Researcher: The target is large ribosomal subunit protein bL17 from Chloroflexota: MRHRREGYKLGRDKEQREALYRGLMISLIEHRKIKTTITKCKAIQPYIESLITLGRIDNPHNRRMALSRLASKDAMRALFAFAPEQFKDRSSGYTRITKLGPRIGDGAEMAIIELL

The starting binder is this nanobody: EVQLVESGGGVVQPGGSLRLSCAASGFSFSVYRMYWYRQAAGIERELIASISILGRANYVDSVKGRFTISRDNSENTMYLQMNSLRAEDTGLYYCAKPIDLSLAGHYSPPLDDLVWGQGTLVTVSS

The two are predicted to dock like this:
């Protein structure tokens, strides 16, 4: 069996994946709830929870970290505007994934990820 | 105390324009999606437009291209610019916000999960 990796092609695929996930996280911050495939929900869940942990404590360091990950000033500002109050009584478990079943067409397993 | 106060309603001829305002107080306006609903006599309130915390607008098909929702977070105020008004646009126009932060970005919360203003009357007639 041939090697499963394509070196420089993997790098380009990685950039595209990171941009997709960044967009999903911005949408989740904006809408508090998004619908996408279960795979994408599970992929972004640890990242959005890490962002919420940063957002609970508003200081310049945490703002710089969050901005670096989101690449959006507006999304970063929104995060710090709501996270300290919305998640003041939690230290983990900031999101929920709810399975919706396969979509029409390609049968992809769909889910909702939402901020609690 | 949360308050939402609509203004700018009135009587206007078909094809005319009005600009509605919703002055908000008693909560952190900038972190809530805000909504305009309207209610014609004898029917349930209907969502017509919403605006996200990032300023992105959504409209129902019947008002697309004619109405523009906007917000000014520094003034805690939401607006609805209504152009090309039609007789079927007649009704009581309400602004609304979600009851709490967990719902604050949702596109279409149940009506019972919204906090309402008093409404401003728009009448479109010749």
């Amino acid at each position: 069996m041939r090697h499963r990796r394509e070196g420089y092609k993997l790098g380009r695929d990685k950039e595209q994946r990171e941009a997709l996930y960044r967009g999903l996280m911005i949408s989740l911050i904006e809408h508090r709830k998004i619908k996408t495939t279960i795979t994408k929900c599970k992929a972004i869940q640890p990242y959005i929870e890490s962002l919420i942990t940063l957002g609970r404590i508003d200081n310049p360091h945490n703002r710089r970290m969050a901005l670096s990950r989101l690449a959006s000033k507006d999304a970063m500002r929104a995060l710090f505007a709501f996270a300290p109050e919305q998640f003041k009584d939690r230290s983990s478990g900031y999101t929920r994934i709810t399975k919706l079943g396969p979509r029409i067409g390609d049968g992809a397993e769909m889910a909702i990820i939402e901020l609690l | 105390e949360v308050q939402l106060v609509e203004s700018g309603g009135g009587v206007v001829q078909p094809g005319g324009s009005l600009r509605l305002s919703c002055a908000a107080s008693g909560f952190s306006f900038s972190v809530y999606r805000m909504y305009w609903y309207r209610q014609a006599a004898g029917i349930e309130r209907e969502l017509i437009a919403s605006i996200s915390i990032l300023g992105r607008a959504n409209y129902v098909d019947s008002v697309k291209g004619r109405f523009t929702i906007s917000r000014d977070n520094s003034e805690n105020t939401m607006y609805l610019q209504m152009n090309s008004l039609r007789a079927e646009d007649t009704g009581l126009y309400y602004c609304a916000k979600p009851i709490d932060l967990s719902l604050a970005g949702h596109y279409s919360p149940p009506l019972d999960d919204l906090v309402w203003g008093q409404g401003t009357l728009v009448t479109v007639s010749s």

Where do they meet?

Modeller: The structures are computed, so every effect on binding is a prediction, not a measurement. Numbering runs sequentially along each chain, without an antibody scheme. The site centres on the target's helical E30 and H31, loop residue R32 and strand residue K33. Binder CDR2 surrounds target E30, with binder R56 forming a salt bridge. CDR1 and CDR3 both hydrogen-bond to target H31 and R32 and rest against the target's helical stretch from A81 to Q86.

Researcher: What does I53->F, in CDR2, do?

Modeller: It underperforms the starting design, our baseline, by a wide margin in silico. The isoleucine nestles against target E30, A78 and F82, whereas the phenylalanine variant has no reliable pose. A ring may be too bulky there.

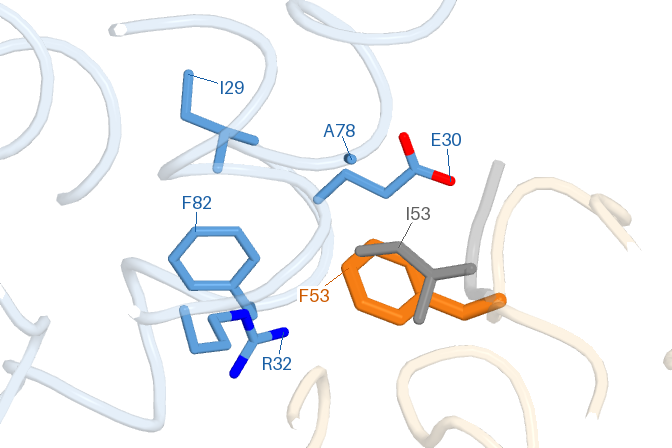
I53->F near target E30, A78 and F82, with the old side chain gray, the new one orange and target residues blue. Dashes in these pictures mark polar contacts in a single prediction; the text counts only contacts that most of the models share.

Researcher: And I53->W?

Modeller: This mutation also underperforms badly. No dependable placement replaces the isoleucine's packing, and both results suggest too little room for an aromatic side chain.

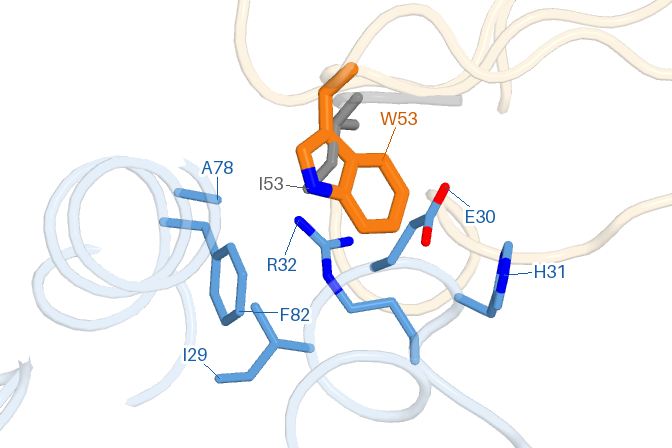
I53->W laid onto the earlier pose, near target E30, A78 and F82.

Researcher: What about V31->N, L54->G and Y107->D, one in each CDR?

Modeller: Together they greatly underperform. In the baseline, binder V31 touches target A81 and F82, binder L54 lies against target E30 and D74, and binder Y107 hydrogen-bonds to target H31. The variant's pose is uncertain. Lost nonpolar surface is a plausible cause, but no single mutation can be blamed.

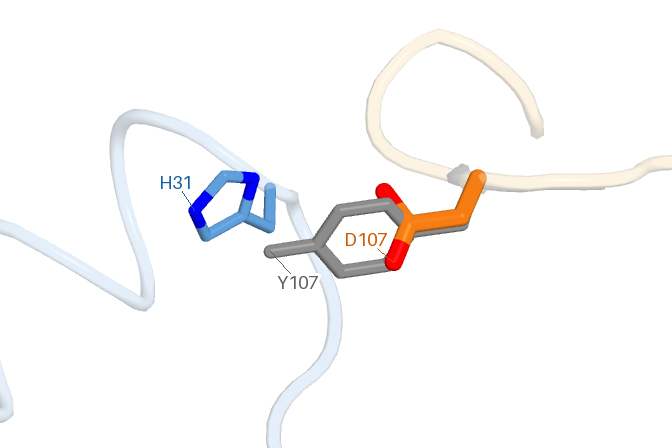
Y107->D laid onto the earlier pose, beside target H31.

Researcher: How does V31->I fare with A104->S and H106->L in CDR3?

Modeller: The set underperforms heavily in silico. It enlarges the packed valine, adds a hydroxyl where alanine grazes target R32, and removes the histidine ring lying against target K33. Without a trustworthy pose, the cause stays open.

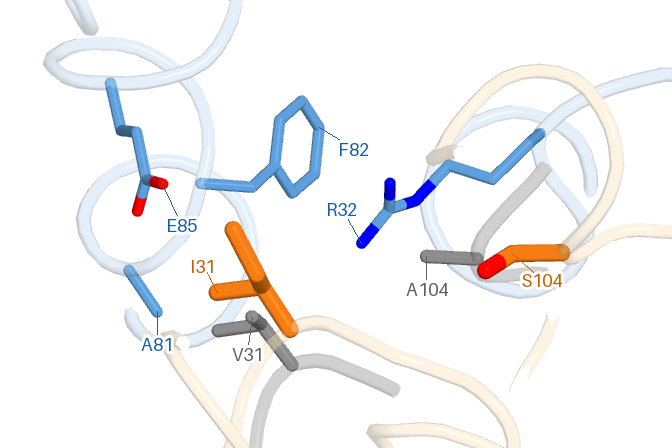
V31->I and A104->S with target R32, A81, F82 and E85.

Researcher: Suppose V31->I comes with S52->R in CDR2 and L101->Y in CDR3.

Modeller: That step underperforms by a long way. Originally, binder S52 hydrogen-bonds to target E30, and binder L101 sits against target E85 and Q86. All three replacements are larger, so crowding is possible, though no clear pose emerges to show it.

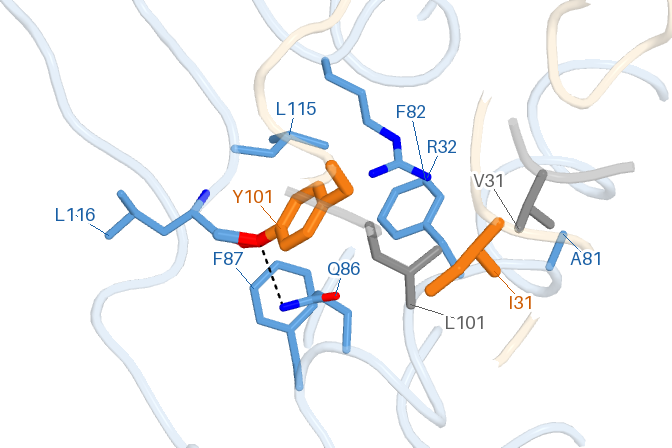
L101->Y and V31->I with target R32, A81, F82 and Q86.

Researcher: What happens with L54->Y alone?

Modeller: It sharply underperforms the baseline. Leucine's contacts with target E30 and D74 give way to an unsettled complex. The tyrosine's length or polar tip may suit this spot poorly.

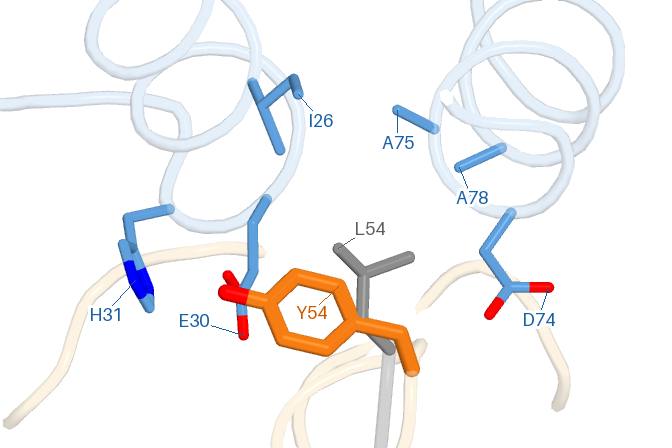
L54->Y laid onto the earlier pose, near target E30, D74, A75 and A78.

Researcher: And S52->Q?

Modeller: In silico it underperforms severely. Serine both touches and hydrogen-bonds to target E30, while the glutamine variant cannot be placed with confidence. Glutamine can also donate a hydrogen bond, but probably reaches too far.

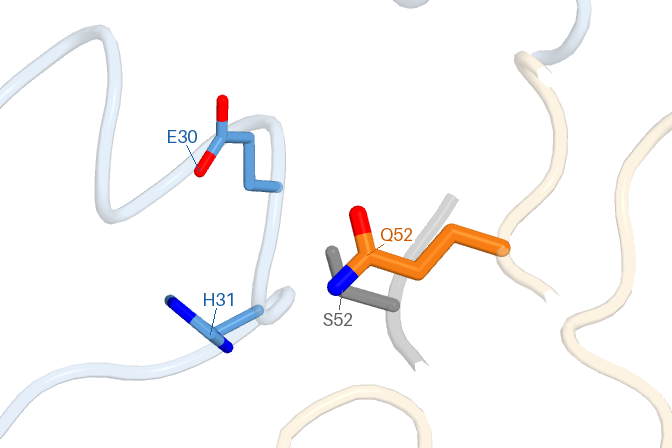
S52->Q beside target E30 and H31.

Researcher: How about A104->Q?

Modeller: Here too the variant greatly underperforms. Alanine only brushes target R32, so lost contacts hardly explain why the pose becomes unreliable. The loop may need a small residue here.

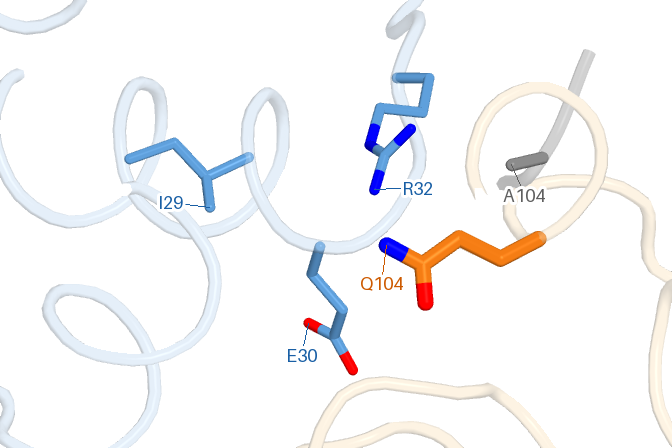
A104->Q near target I29, E30 and R32.

Researcher: What does the neighbouring G105->E do?

Modeller: It underperforms by a large margin. Glycine skims target E30, H31 and R32, and the glutamate variant has no convincing pose. Glycine permits backbone shapes that other residues resist, which CDR3 may rely on.

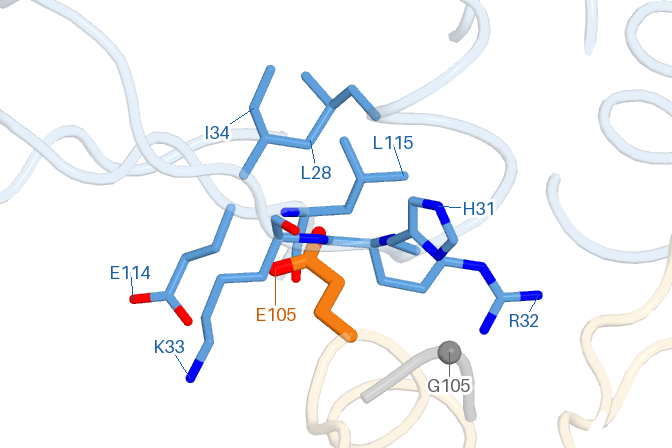
G105->E laid onto the earlier pose, near target H31, R32, K33 and E114.

Researcher: What about S102->R, also in CDR3?

Modeller: It far outperforms the baseline in silico and is carried forward. Serine scarcely reaches target R32, Q86, L115 and L116. Arginine forms a salt bridge with E114 on a target strand and lies against target L116. Its length and positive charge probably let it engage a surface that serine leaves unused.

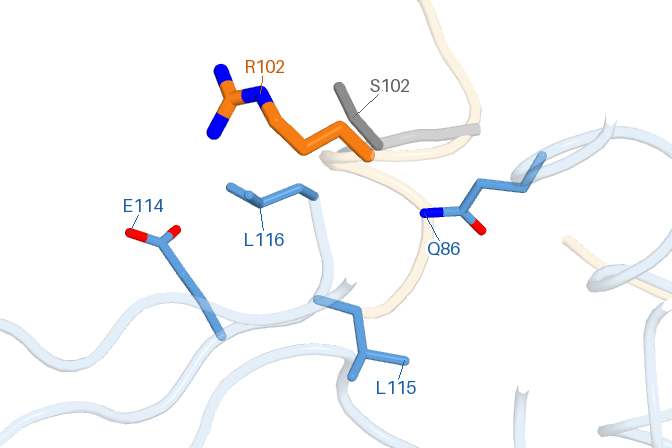
S102->R with target Q86, E114, L115 and L116.

Researcher: With R102 in place, how does L54->F fare?

Modeller: This step outperforms the baseline and replaces it. Phenylalanine keeps the contacts with target E30 and D74 and adds A75 and A78, although binder I53 loses touch with target A78. The small helical alanines seem to offer a shelf for a nonpolar ring. Tyrosine's earlier result may reflect its hydroxyl, but that variant also lacks R102, so the comparison is imperfect.

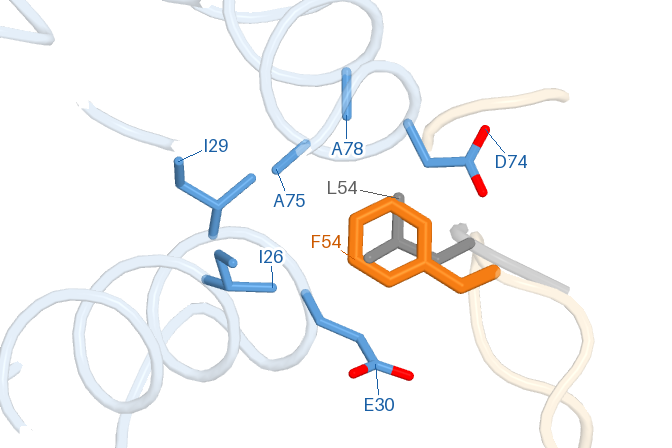
L54->F with target E30, D74, A75 and A78.

Researcher: And R102->V?

Modeller: Valine heavily underperforms the new baseline. It cannot form arginine's salt bridge to target E114 and is probably too short to reach target L116. The pose becomes doubtful, supporting the case for a long, positive side chain.

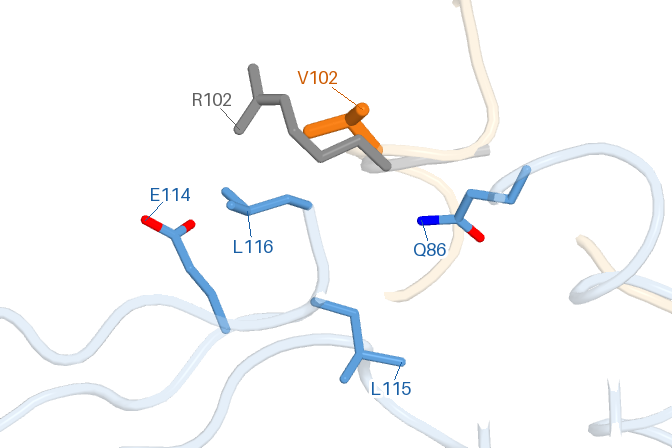
R102->V laid onto the earlier pose, near target E114 and L116.

Researcher: What comes of G105->K?

Modeller: It underperforms badly in silico. Where glycine makes only glancing contact, lysine puts a positive charge near target R96. Binder L101 gains contact with target F82, but binder H106 and Y107 lose their packing against target K33 and H31, respectively. Repulsion may contribute, yet since glutamate also fares poorly, the side chain's bulk is a likelier shared problem.

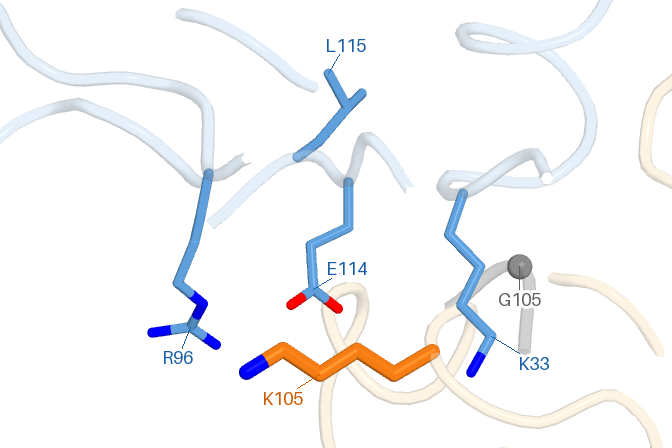
G105->K near target K33, R96 and E114, with the old binder laid onto the new pose.

Researcher: How does L101->H compare?

Modeller: It underperforms by a wide margin. Leucine lies against target E85 and Q86, with a backbone hydrogen bond to target R32. Histidine bonds to and touches R32 and keeps Q86, but loses E85. Elsewhere, binder F54, R102 and H106 gain contacts with target I26, Q86 and H31, respectively. However, binder H106 leaves target K33, and binder Y107 loses both its bond and its packing with target H31. Those losses apparently outweigh the gains.

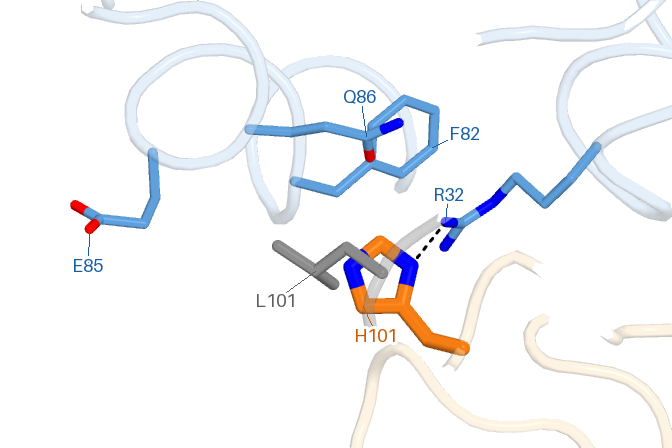
L101->H with target R32, F82, E85 and Q86.

Researcher: What about V31->T, L101->K and G105->K together?

Modeller: The trio greatly underperforms. Two nonpolar residues that rest on the target's helical surface become polar or charged, and no reliable pose remains. G105->K is damaging alone, so the others' share is unknown.

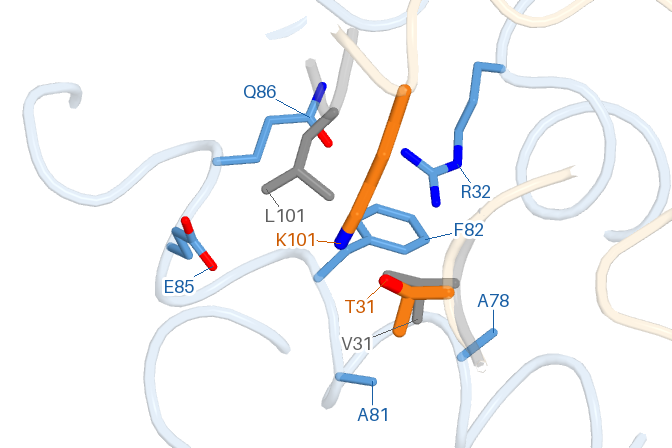
L101->K and V31->T laid onto the earlier pose, near target R32, A81, F82, E85 and Q86.

Researcher: And S28->K in CDR1, with P98->A and H106->W in CDR3?

Modeller: This combination outperforms the baseline in silico, and all three are kept. Binder S28 has no consistent target contact, whereas lysine touches target A81 and hydrogen-bonds to its backbone. Tryptophan lies against target K33 as histidine does, offering a broader ring. Binder position 98 has no lasting contact before or after. Added reach, ring surface or altered loop flexibility could each help, but none is isolated.

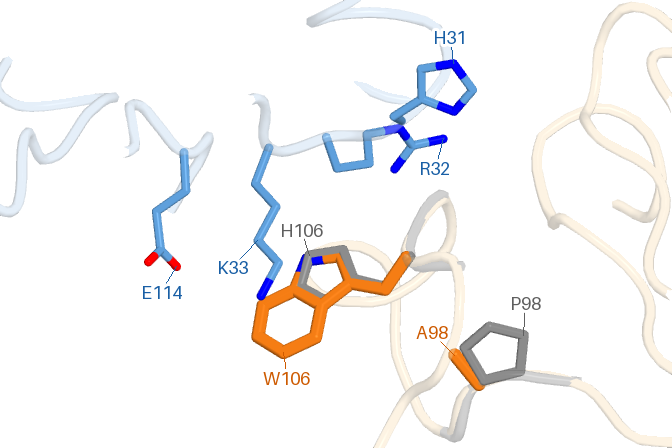
H106->W and P98->A with target H31, R32, K33 and E114.

Researcher: What does F54->R do?

Modeller: It underperforms that baseline severely. The ring's packing across target E30, D74, A75 and A78 gives way to an uncertain pose. Despite the nearby acids, this position seems to favor nonpolar surface over positive charge.

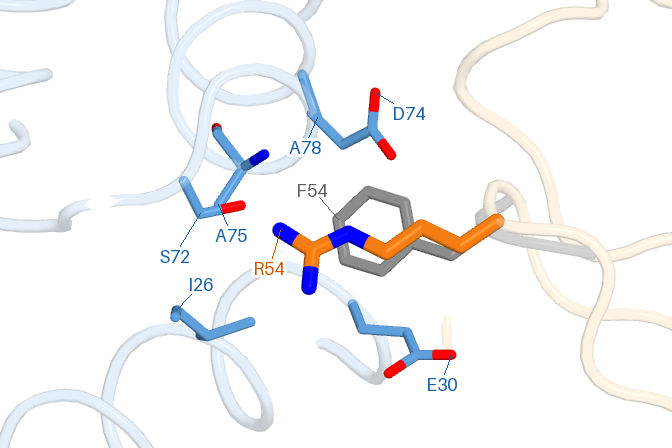
F54->R laid onto the earlier pose, near target E30, D74, A75 and A78.

Researcher: Which design ranks highest overall?

Modeller: The one carrying S28->K, L54->F, P98->A, S102->R and H106->W, which far outperforms the start in silico and has a confidently predicted interface. Its sequence is: EVQLVESGGGVVQPGGSLRLSCAASGFKFSVYRMYWYRQAAGIERELIASISIFGRANYVDSVKGRFTISRDNSENTMYLQMNSLRAEDTGLYYCAKAIDLRLAGWYSPPLDDLVWGQGTLVTVSS

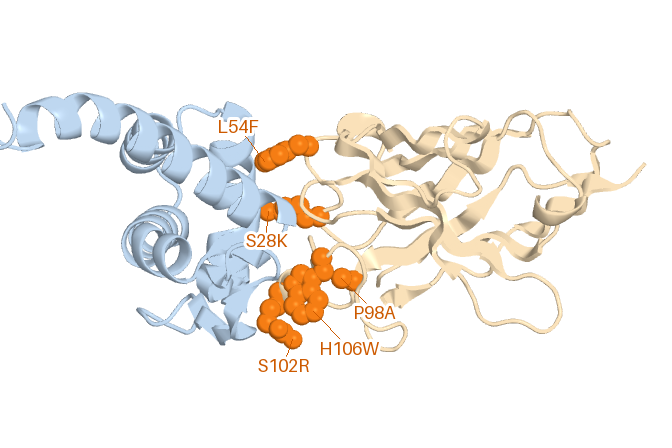
The whole final complex, with the target pale blue, the binder pale orange and side chains that differ from the start as orange spheres.

Researcher: So what does this target want from a binder?

Modeller: The predictions favor a polar core with closely fitted packing around it. Target E30 takes a hydrogen bond from the binder's small S52 and a salt bridge from its R56. Target H31 bonds with binder R33 and Y107. The binder's aliphatic V31 and L101 make backbone hydrogen bonds with target R32 while covering the neighbouring helical surface.

The clearest predicted gains come from a long, positive side chain at binder 102, reaching target E114, and a nonpolar ring at binder 54, covering target A75 and A78. Binder K28, A98 and W106 are favored as a group.

On the binder, the predictions argue against aromatics at 53, long side chains at 52 and 104, tyrosine or arginine at 54, histidine at 101, short residues at 102, and either charge in place of G105.